User: Which surface of the target does this antibody Fv cover? The target is a conserved domain protein from Ruminococcus.

Target sequence: MYKIIRAVCCYFPNRKECFKTAIEKILAESENYYIKACYERAELYSKADGRCITTVGDHYGDPSDALIDKNERFCVTVGCGYIVYLLRPPFEPYTYGNETARWYEGGRSADHTHYIEKVRQLSDDTIELTDENGNIDIIEIFA

Starting Fv: VH: QVQLTESGPGLVAPSQSLSITCTVSGFSADDMSVHWVRQPPGKGLEWLVVIRFSDVKFYNSALKSRLSISKDNSKSQVFLKMNSLQTDDTAMYYCARLSHAFYWGQGTTLTVSS VL: DIELTQSPATLSVTPGDSVSLSCRASQSVSKRLHWYQQKSHESPRLLIKYASTLESGIPSRFSGSGSGTDFTLSINSVETEDFGMYFCQQDNFYSNTFGGGTKLEIK

The predicted pose of the binder on its target:
Amino acid sequence: MYKIIRAVCCYFPNRKECFKTAIEKILAESENYYIKACYERAELYSKADGRCITTVGDHYGDPSDALIDKNERFCVTVGCGYIVYLLRPPFEPYTYGNETARWYEGGRSADHTHYIEKVRQLSDDTIELTDENGNIDIIEIFA
Amino acid sequence: QVQLTESGPGLVAPSQSLSITCTVSGFSADDMSVHWVRQPPGKGLEWLVVIRFSDVKFYNSALKSRLSISKDNSKSQVFLKMNSLQTDDTAMYYCARLSHAFYWGQGTTLTVSS
Amino acid sequence: DIELTQSPATLSVTPGDSVSLSCRASQSVSKRLHWYQQKSHESPRLLIKYASTLESGIPSRFSGSGSGTDFTLSINSVETEDFGMYFCQQDNFYSNTFGGGTKLEIK
Repeated sequence: MYKIIRAVCCYFPNRKECFKTAIEKILAESENYYIKACYERAELYSKADGRCITTVGDHYGDPSDALIDKNERFCVTVGCGYIVYLLRPPFEPYTYGNETARWYEGGRSADHTHYIEKVRQLSDDTIELTDENGNIDIIEIFA
Repeated sequence: QVQLTESGPGLVAPSQSLSITCTVSGFSADDMSVHWVRQPPGKGLEWLVVIRFSDVKFYNSALKSRLSISKDNSKSQVFLKMNSLQTDDTAMYYCARLSHAFYWGQGTTLTVSS
Repeated sequence: DIELTQSPATLSVTPGDSVSLSCRASQSVSKRLHWYQQKSHESPRLLIKYASTLESGIPSRFSGSGSGTDFTLSINSVETEDFGMYFCQQDNFYSNTFGGGTKLEIK
């Protein structure tokens, strides 16, 4: 019954790399949105028309996981660090190094980088990050 | 299929600047992070710089003052420039993708000699 | 910057020996450590990615282990085609680093 999502790396004819990533590239889905990875870039899509809304993440070594808040107030992408992107217009593209109220990030710096394997939502305003060694961090989104 | 192909001048005089090009096929330049790595004859590999898909750039700190990197997405090309060349900059220069899926170009040789 | 120190610099062995090559990082790189083989006049050949994952097409006599700062490449029963240079590489968001290499040579 379950369908494999086929058209994930829409800009590249070489499907071996994208197809493997594409099988795992639908990282999260909600009522109105889904998140796809294209190599290191994480993109937010509208389910209504299938269009790419914006970039919501940039993770060296490709994103590992994502979630969309159950109330669609934010999404989270993880991998090399984590990025919390607030889902409200205007949907500006995520850009590393820009100070903005539209997203925040953690878990990576010049001195230390966390590689996060999984993210899940614990409550309305908290998420759980699990790194590749099984260590757990709890993040409060609106603290 | 993914291919990275380097092209450059081959021979350059000391104190001049290097300009080499990585041409990418099978990926869009908008979606690709490209690294430059060099290898002097008989020596090890030295990472130089990355330009990420987003135009964010990180440099080898020891060489940062002499390096610049840019890309032209319409041509699927990435450009490395290195200033103030000396004879010890003689090396094979590679462009590459160095994470998750790894791809190396064939390299292009630079000789810095008078 | 993260430094990678490979040891020994040279390892002389007879075909059929089993060997271990070391790579030590100056700070934790988690499992983001990769191993390459390089023959003269060739591009590097990826052997092991993410500390322990064998690359497709690489013989199973190669294996990798470690996490954090201490990593090992093991070759079980060295074959004549295995002689050459071996490099480790770390990757992260900010930089990449290669180790100085270990030369595996015939005794």

Reply: It covers a patch of loops and strands where tyrosines mix with charged residues. VH lies over the target's Tyr39, Glu40, Arg41, Asp58 and Asp62, while VL covers Arg108 to Ala110, Tyr115 and Glu132. Both chains reach the target's Tyr60 and Tyr96.

Every structure and outcome here is computed, and none is measured. Numbering runs sequentially along each chain. Binder residues carry VH or VL, and residues with neither label are the target's.

User: What does VL Asn92Tyr do?

Reply: It is predicted to diminish binding. VL Asn92 only grazes Tyr60 and Tyr115. The mutant cannot be placed reliably on the target, so its contacts offer no explanation, and the starting design stays.

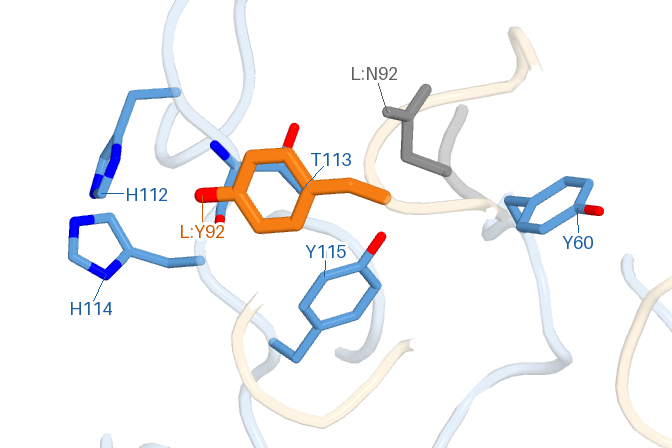
VL Asn92Tyr is overlaid on the earlier pose near Tyr60 and Tyr115, with the old side chain gray, the new one orange and target residues blue. Dashes in these pictures mark polar contacts in a single prediction; some don't hold up in repeat predictions, and the text doesn't count them.

User: How about VH Gly26Lys + VH Phe53Lys + VL Lys31Arg?

Reply: This set is predicted to diminish binding sharply. VH Phe53 rests against Glu40, Arg41 and Asp58, VL Lys31 contacts Glu132, and VH Gly26 has no lasting partner. The mutant's placement is uncertain. Trading a ring for a positive charge beside Arg41 may hurt, but the three effects cannot be separated.

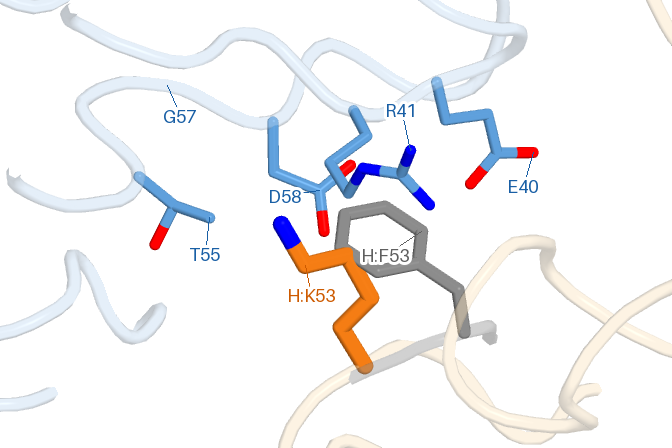
VH Phe53Lys is shown with Glu40, Arg41 and Asp58.

User: And VH Phe53Glu + VH Phe58Gln?

Reply: The pair is predicted to diminish binding greatly. It removes the VH Phe53 ring along with VH Phe58, which lies against Tyr96. No dependable pose emerges, though a carboxylate near Glu40 and Asp58 would plausibly be repelled.

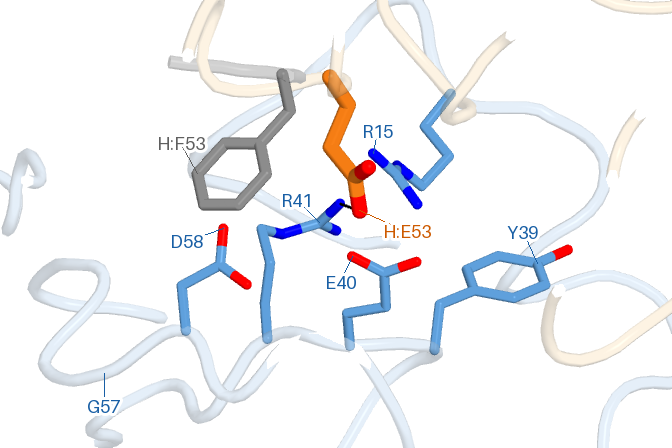
VH Phe53Glu appears beside Glu40, Arg41 and Asp58.

User: What happens with VL Val29Ile?

Reply: Predicted binding is essentially unchanged, and the mutation is not kept. The valine just brushes Tyr115, and the isoleucine has no consistent target contact. Elsewhere, VH Met32 replaces VH Phe27 and VH Arg97 against Tyr39, and VL Asn96 loses its hydrogen bond to Tyr60.

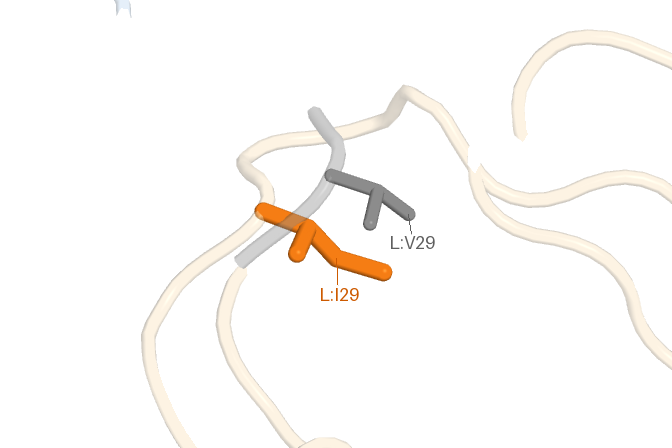
VL Val29Ile is shown with no target residue near enough to draw.

User: What about VH Ser28Val + VL Ser30Ile + VL Tyr94Leu?

Reply: Together they are predicted to diminish binding. VL Ser30 hydrogen-bonds to Glu132, VL Tyr94 lies along Tyr96 and the Arg108 to Ala110 loop, and VH Ser28 has no regular contact. Aliphatic replacements give up the hydroxyls and the ring, but without a trustworthy pose the cause stays open.

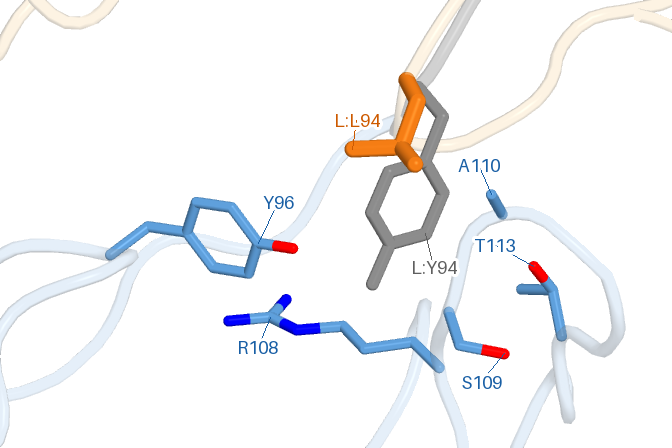
VL Tyr94Leu is drawn with Tyr96, Arg108, Ser109 and Ala110.

User: How does VL Tyr94Phe fare?

Reply: It is predicted to boost binding, and this mutant becomes the best design so far. The ring still lies against Tyr96, Arg108, Ser109 and Ala110, while the hydrogen bonds to Tyr96 and the Arg108 backbone disappear. That suggests the ring matters more than the hydroxyl.

The Fv also shifts, taking VH His35 and VH Arg52 off Tyr60 and breaking the salt bridge from VH Arg97 to Asp62. The contacts alone do not explain the gain.

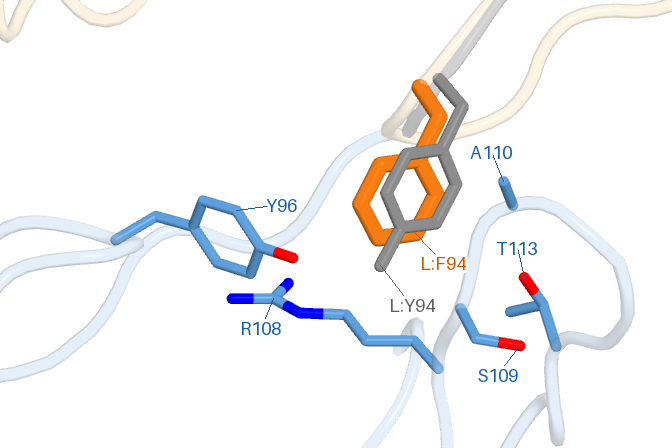
VL Tyr94Phe is shown beside Tyr96, Arg108, Ser109 and Ala110.

User: What does VL Asn92Tyr do on this background?

Reply: Again it is predicted to diminish binding. Unlike the lightly touching asparagine, the tyrosine presses against Thr113 and Tyr115 and forms hydrogen bonds with both. However, the Fv moves, VL Phe93 leaves Asp58 and Tyr60, and VH Ser99 loses its hydrogen bond to Glu40. The local gains may come at the expense of more useful contacts.

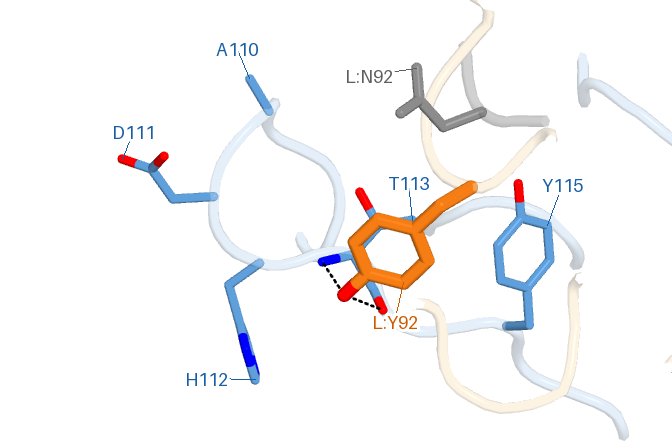
VL Asn92Tyr appears near Thr113 and Tyr115, with the earlier binder overlaid on the new pose.

User: And VH Val56Asp + VL Asp91Ser + VL Phe93Arg?

Reply: These are predicted to diminish binding severely. VH Val56 touches Tyr96, VL Asp91 hydrogen-bonds to Tyr60, and VL Phe93 nestles among Asp58, Tyr60, Cys80, Tyr96 and Arg108. The mutant has no reliable placement. New charges may suit these partly aromatic surroundings poorly, though no single mutation can be blamed.

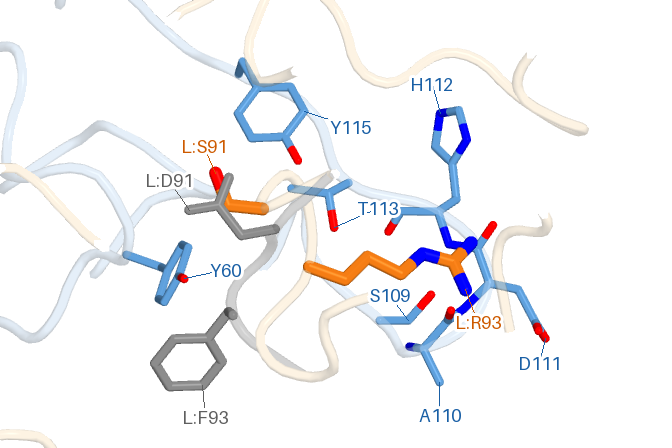
VL Phe93Arg + VL Asp91Ser are overlaid on the earlier pose near Tyr60, Thr113 and Tyr115.

User: What comes of VH Gly26Asp + VH Phe27Leu + VH Asp31His?

Reply: This CDR-H1 combination is predicted to boost binding, and all three mutations are carried forward. VH Asp31 forms salt bridges with Arg15 and Arg41, whereas the histidine lies against Phe12, Cys38 and Tyr39 and makes a main-chain hydrogen bond with Glu40. VH position 27 trades Phe19 and Tyr39 for Phe12, and VH Asp26 skims Thr21.

Nearby, VH Asp30 gains a salt bridge to Arg41, VH Ser33 a backbone hydrogen bond to Glu40, and VH Phe53 contact with Thr55. The loop may fit better as a whole, but the credit cannot be divided.

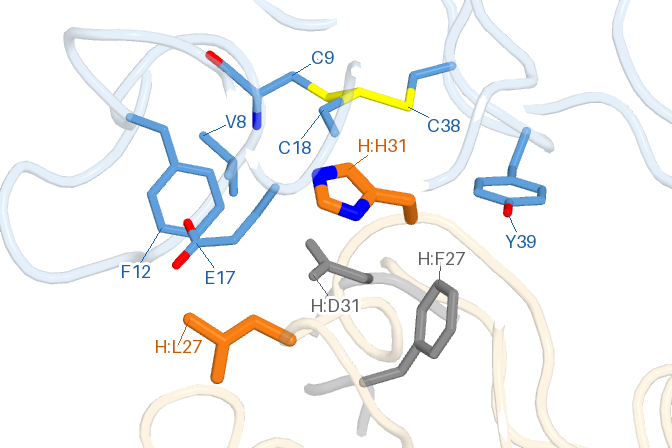
VH Asp31His + VH Phe27Leu are shown with Phe12, Cys38 and Tyr39.

User: What about VH Leu98Thr + VH Tyr103His?

Reply: The pair is predicted to boost binding and joins the best design so far. VH Leu98 hydrogen-bonds to Tyr60 through its backbone, while the threonine fits against both Glu40 and Tyr60. VH position 103 gives up a faint contact with Tyr39.

A small polar side chain may suit the space beside Glu40, though neither mutation is isolated. The gain comes despite losing the newly formed salt bridge to Arg41 and both backbone hydrogen bonds to Glu40.

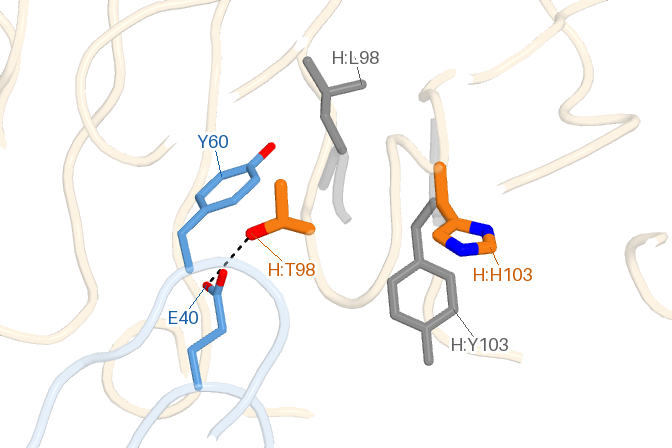
VH Leu98Thr + VH Tyr103His appear with Glu40 and Tyr60, with the earlier binder overlaid on the new pose.

User: And VH Thr98Arg?

Reply: That mutation is predicted to diminish binding steeply. Arginine keeps the Tyr60 contact but loses Glu40, forming no salt bridge despite the opposite charges. VH Leu27 leaves Tyr39 and VH His100 leaves Asp62, although VL gains hydrogen bonds to Tyr60. The long side chain probably fits poorly here.

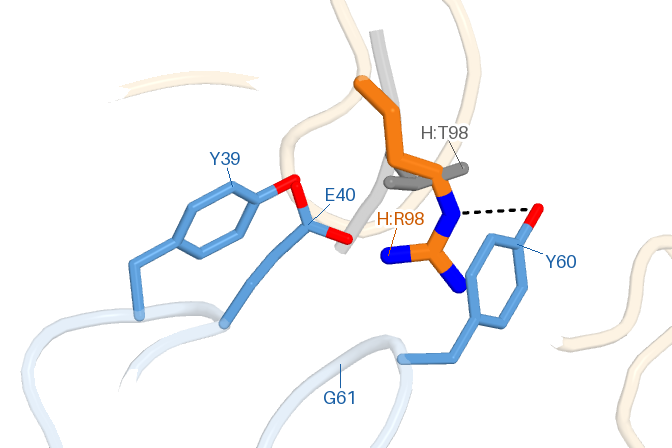
VH Thr98Arg is drawn with Tyr39, Glu40 and Tyr60.

User: How does VL Asn92Phe compare?

Reply: It is predicted to diminish binding by a wide margin. The ring turns light touches on Thr113 and Tyr115 into close contact, but the Fv repositions, and both VH Thr98 and VL Asp91 lose Tyr60. As with tyrosine, a ring here seems to disturb how the binder holds Tyr60.

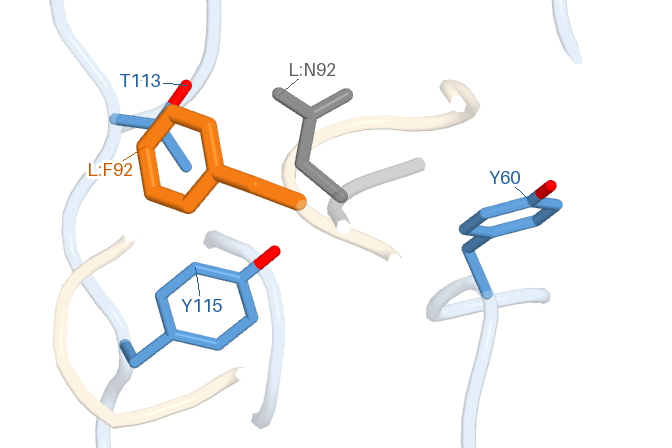
VL Asn92Phe is shown with Tyr60, Thr113 and Tyr115.

User: What happens with VH Asp26Asn + VH Asp30Glu + VL Phe93Asp?

Reply: The trio is predicted to diminish binding greatly. Beforehand, VH Asp26 hardly reaches Glu17, VH Asp30 hydrogen-bonds to Arg41 through its backbone, and VL Phe93 fills its site between Tyr60 and Tyr96. The new arrangement is unresolved. Replacing that ring with an acid near Asp58 is a plausible cause, though unproven.

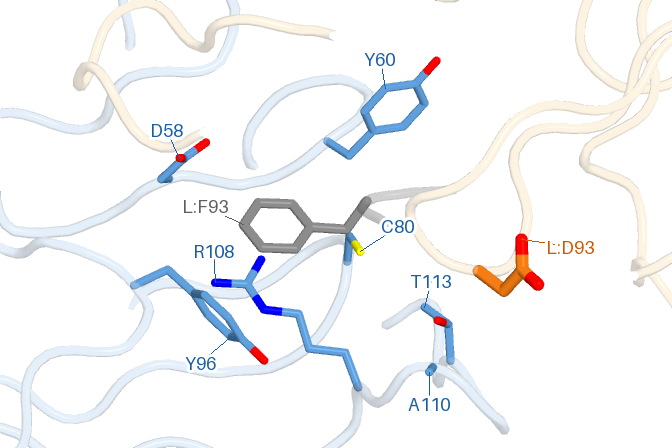
VL Phe93Asp is overlaid on the earlier pose among Asp58, Tyr60, Cys80, Tyr96 and Arg108.

User: And VH Leu27Phe + VL Phe94Tyr?

Reply: Restoring these two starting residues is predicted to diminish binding. VH Leu27 lies against Tyr39, whereas the phenylalanine merely brushes Cys18. VL Tyr94 makes hydrogen bonds to Tyr96 and the backbone of Arg108 and Ser109, and VH Asp30 regains its salt bridge, but VL Phe93 loses Asp58. This fits the earlier preference for VL Phe94, although either mutation could contribute.

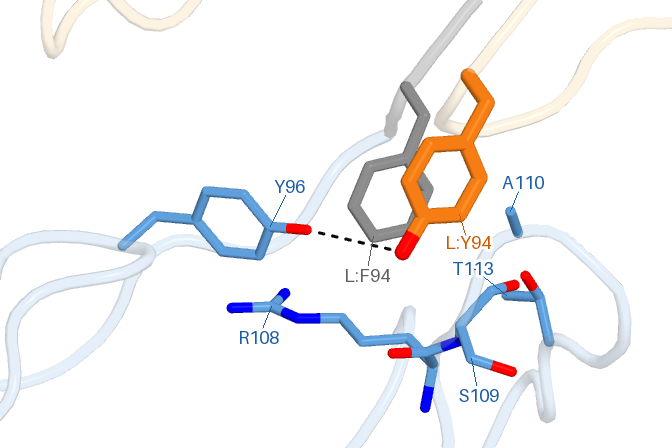
VL Phe94Tyr appears with Tyr96, Arg108, Ser109 and Ala110.

User: What about VH Phe53Tyr + VL Asn92Val + VL Phe93Tyr?

Reply: They are predicted to diminish binding sharply. VH Tyr53 gains a hydrogen bond to Asp58 but loses Glu40. VL Tyr93 hydrogen-bonds to Tyr96 but leaves Asp58 and Tyr60, and VL Val92 settles against Tyr115. In the shifted pose, VH Val56 and VH Phe58 both come off Tyr96. The added hydroxyls, the valine or both may drive that shift.

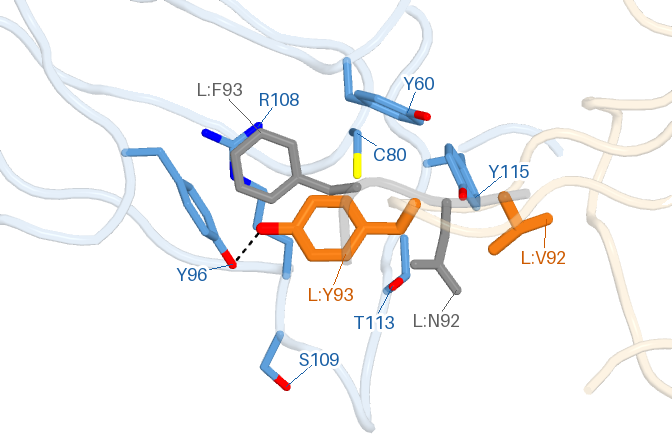
VL Phe93Tyr + VL Asn92Val are shown with Tyr60, Cys80, Tyr96 and Tyr115.

User: How about VH Val56Ile + VL Ser30Glu + VL Phe94Leu?

Reply: This combination is predicted to diminish binding heavily. VL Glu30 replaces a hydrogen bond to Glu132 with a nearby negative charge. VL Leu94 retains only Ala110 of the ring's partners, while VH Ile56 keeps Tyr96 and adds Thr95. The Fv moves, and VH Thr98 and VL Asp91 lose Tyr60. Repulsion and lost ring contact are both likely contributors.

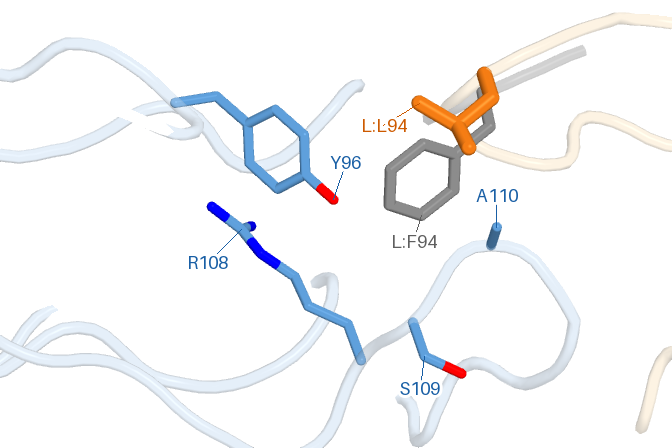
VL Phe94Leu is drawn beside Tyr96, Arg108, Ser109 and Ala110.

User: What does VH Asp30Tyr do?

Reply: It is predicted to diminish binding strongly. The backbone hydrogen bond to Arg41 disappears, and the tyrosine scarcely reaches that residue, although VL Ser30 gains contact with Tyr115. A short acidic side chain may help hold this loop beside the positive arginine.

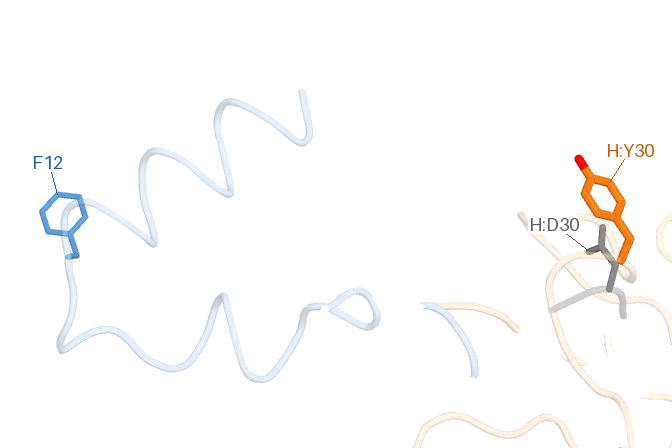
VH Asp30Tyr is shown with Phe12.

User: Which design comes out best overall?

Reply: It carries VH Gly26Asp + VH Phe27Leu + VH Asp31His + VH Leu98Thr + VH Tyr103His + VL Tyr94Phe. Together these are predicted to boost binding greatly over the start, and the interface is modelled with confidence.

Final Fv: VH: QVQLTESGPGLVAPSQSLSITCTVSDLSADHMSVHWVRQPPGKGLEWLVVIRFSDVKFYNSALKSRLSISKDNSKSQVFLKMNSLQTDDTAMYYCARTSHAFHWGQGTTLTVSS VL: DIELTQSPATLSVTPGDSVSLSCRASQSVSKRLHWYQQKSHESPRLLIKYASTLESGIPSRFSGSGSGTDFTLSINSVETEDFGMYFCQQDNFFSNTFGGGTKLEIK

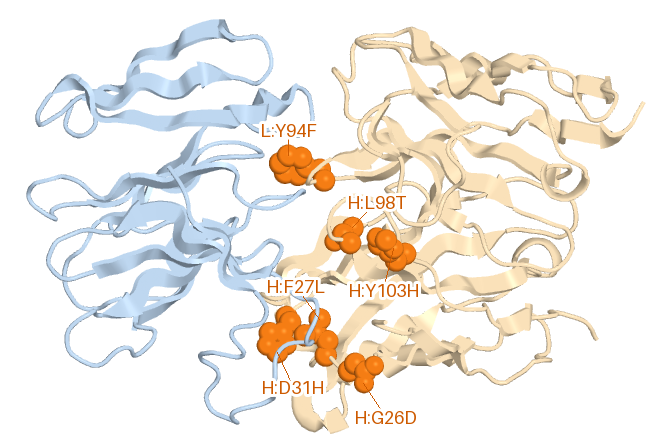
The whole final complex shows the target in pale blue and the binder in pale orange, with side chains that differ from the start as orange spheres.

User: What does this target want from a binder?

Reply: The predictions favor plain aromatic rings at three sites: VL Phe93 between Tyr60 and Tyr96, VL Phe94 along Arg108 to Ala110, and VH Phe53 across Glu40, Arg41 and Asp58. Only the VL Phe94 preference rests on an isolated mutation. VH Val56 and VH Phe58 add nonpolar cover for Tyr96.

Around those rings, the favored design has matched polar partners. VH Arg52 pairs with Glu40 and Asp58, VH Asp30 sits by Arg41, VL Asp91 bonds to Tyr60, and VL Ser30 and VL Arg32 meet Glu132. It also has a compact VH Thr98 against Glu40 and Tyr60, VH Leu27 on Tyr39, and VH His31 on Phe12 and Arg41, though these arrive in combinations.

The predictions disfavor rings at VL 92, arginine at VH 98 and tyrosine at VH 30. Less directly, they argue against charges at VH 53 or VL 93, leucine at VL 94 and an acid facing Glu132. Overall, they favor preserving the fit around Glu40, Tyr60 and Tyr96 over adding hydrogen bonds or contacts at the edge.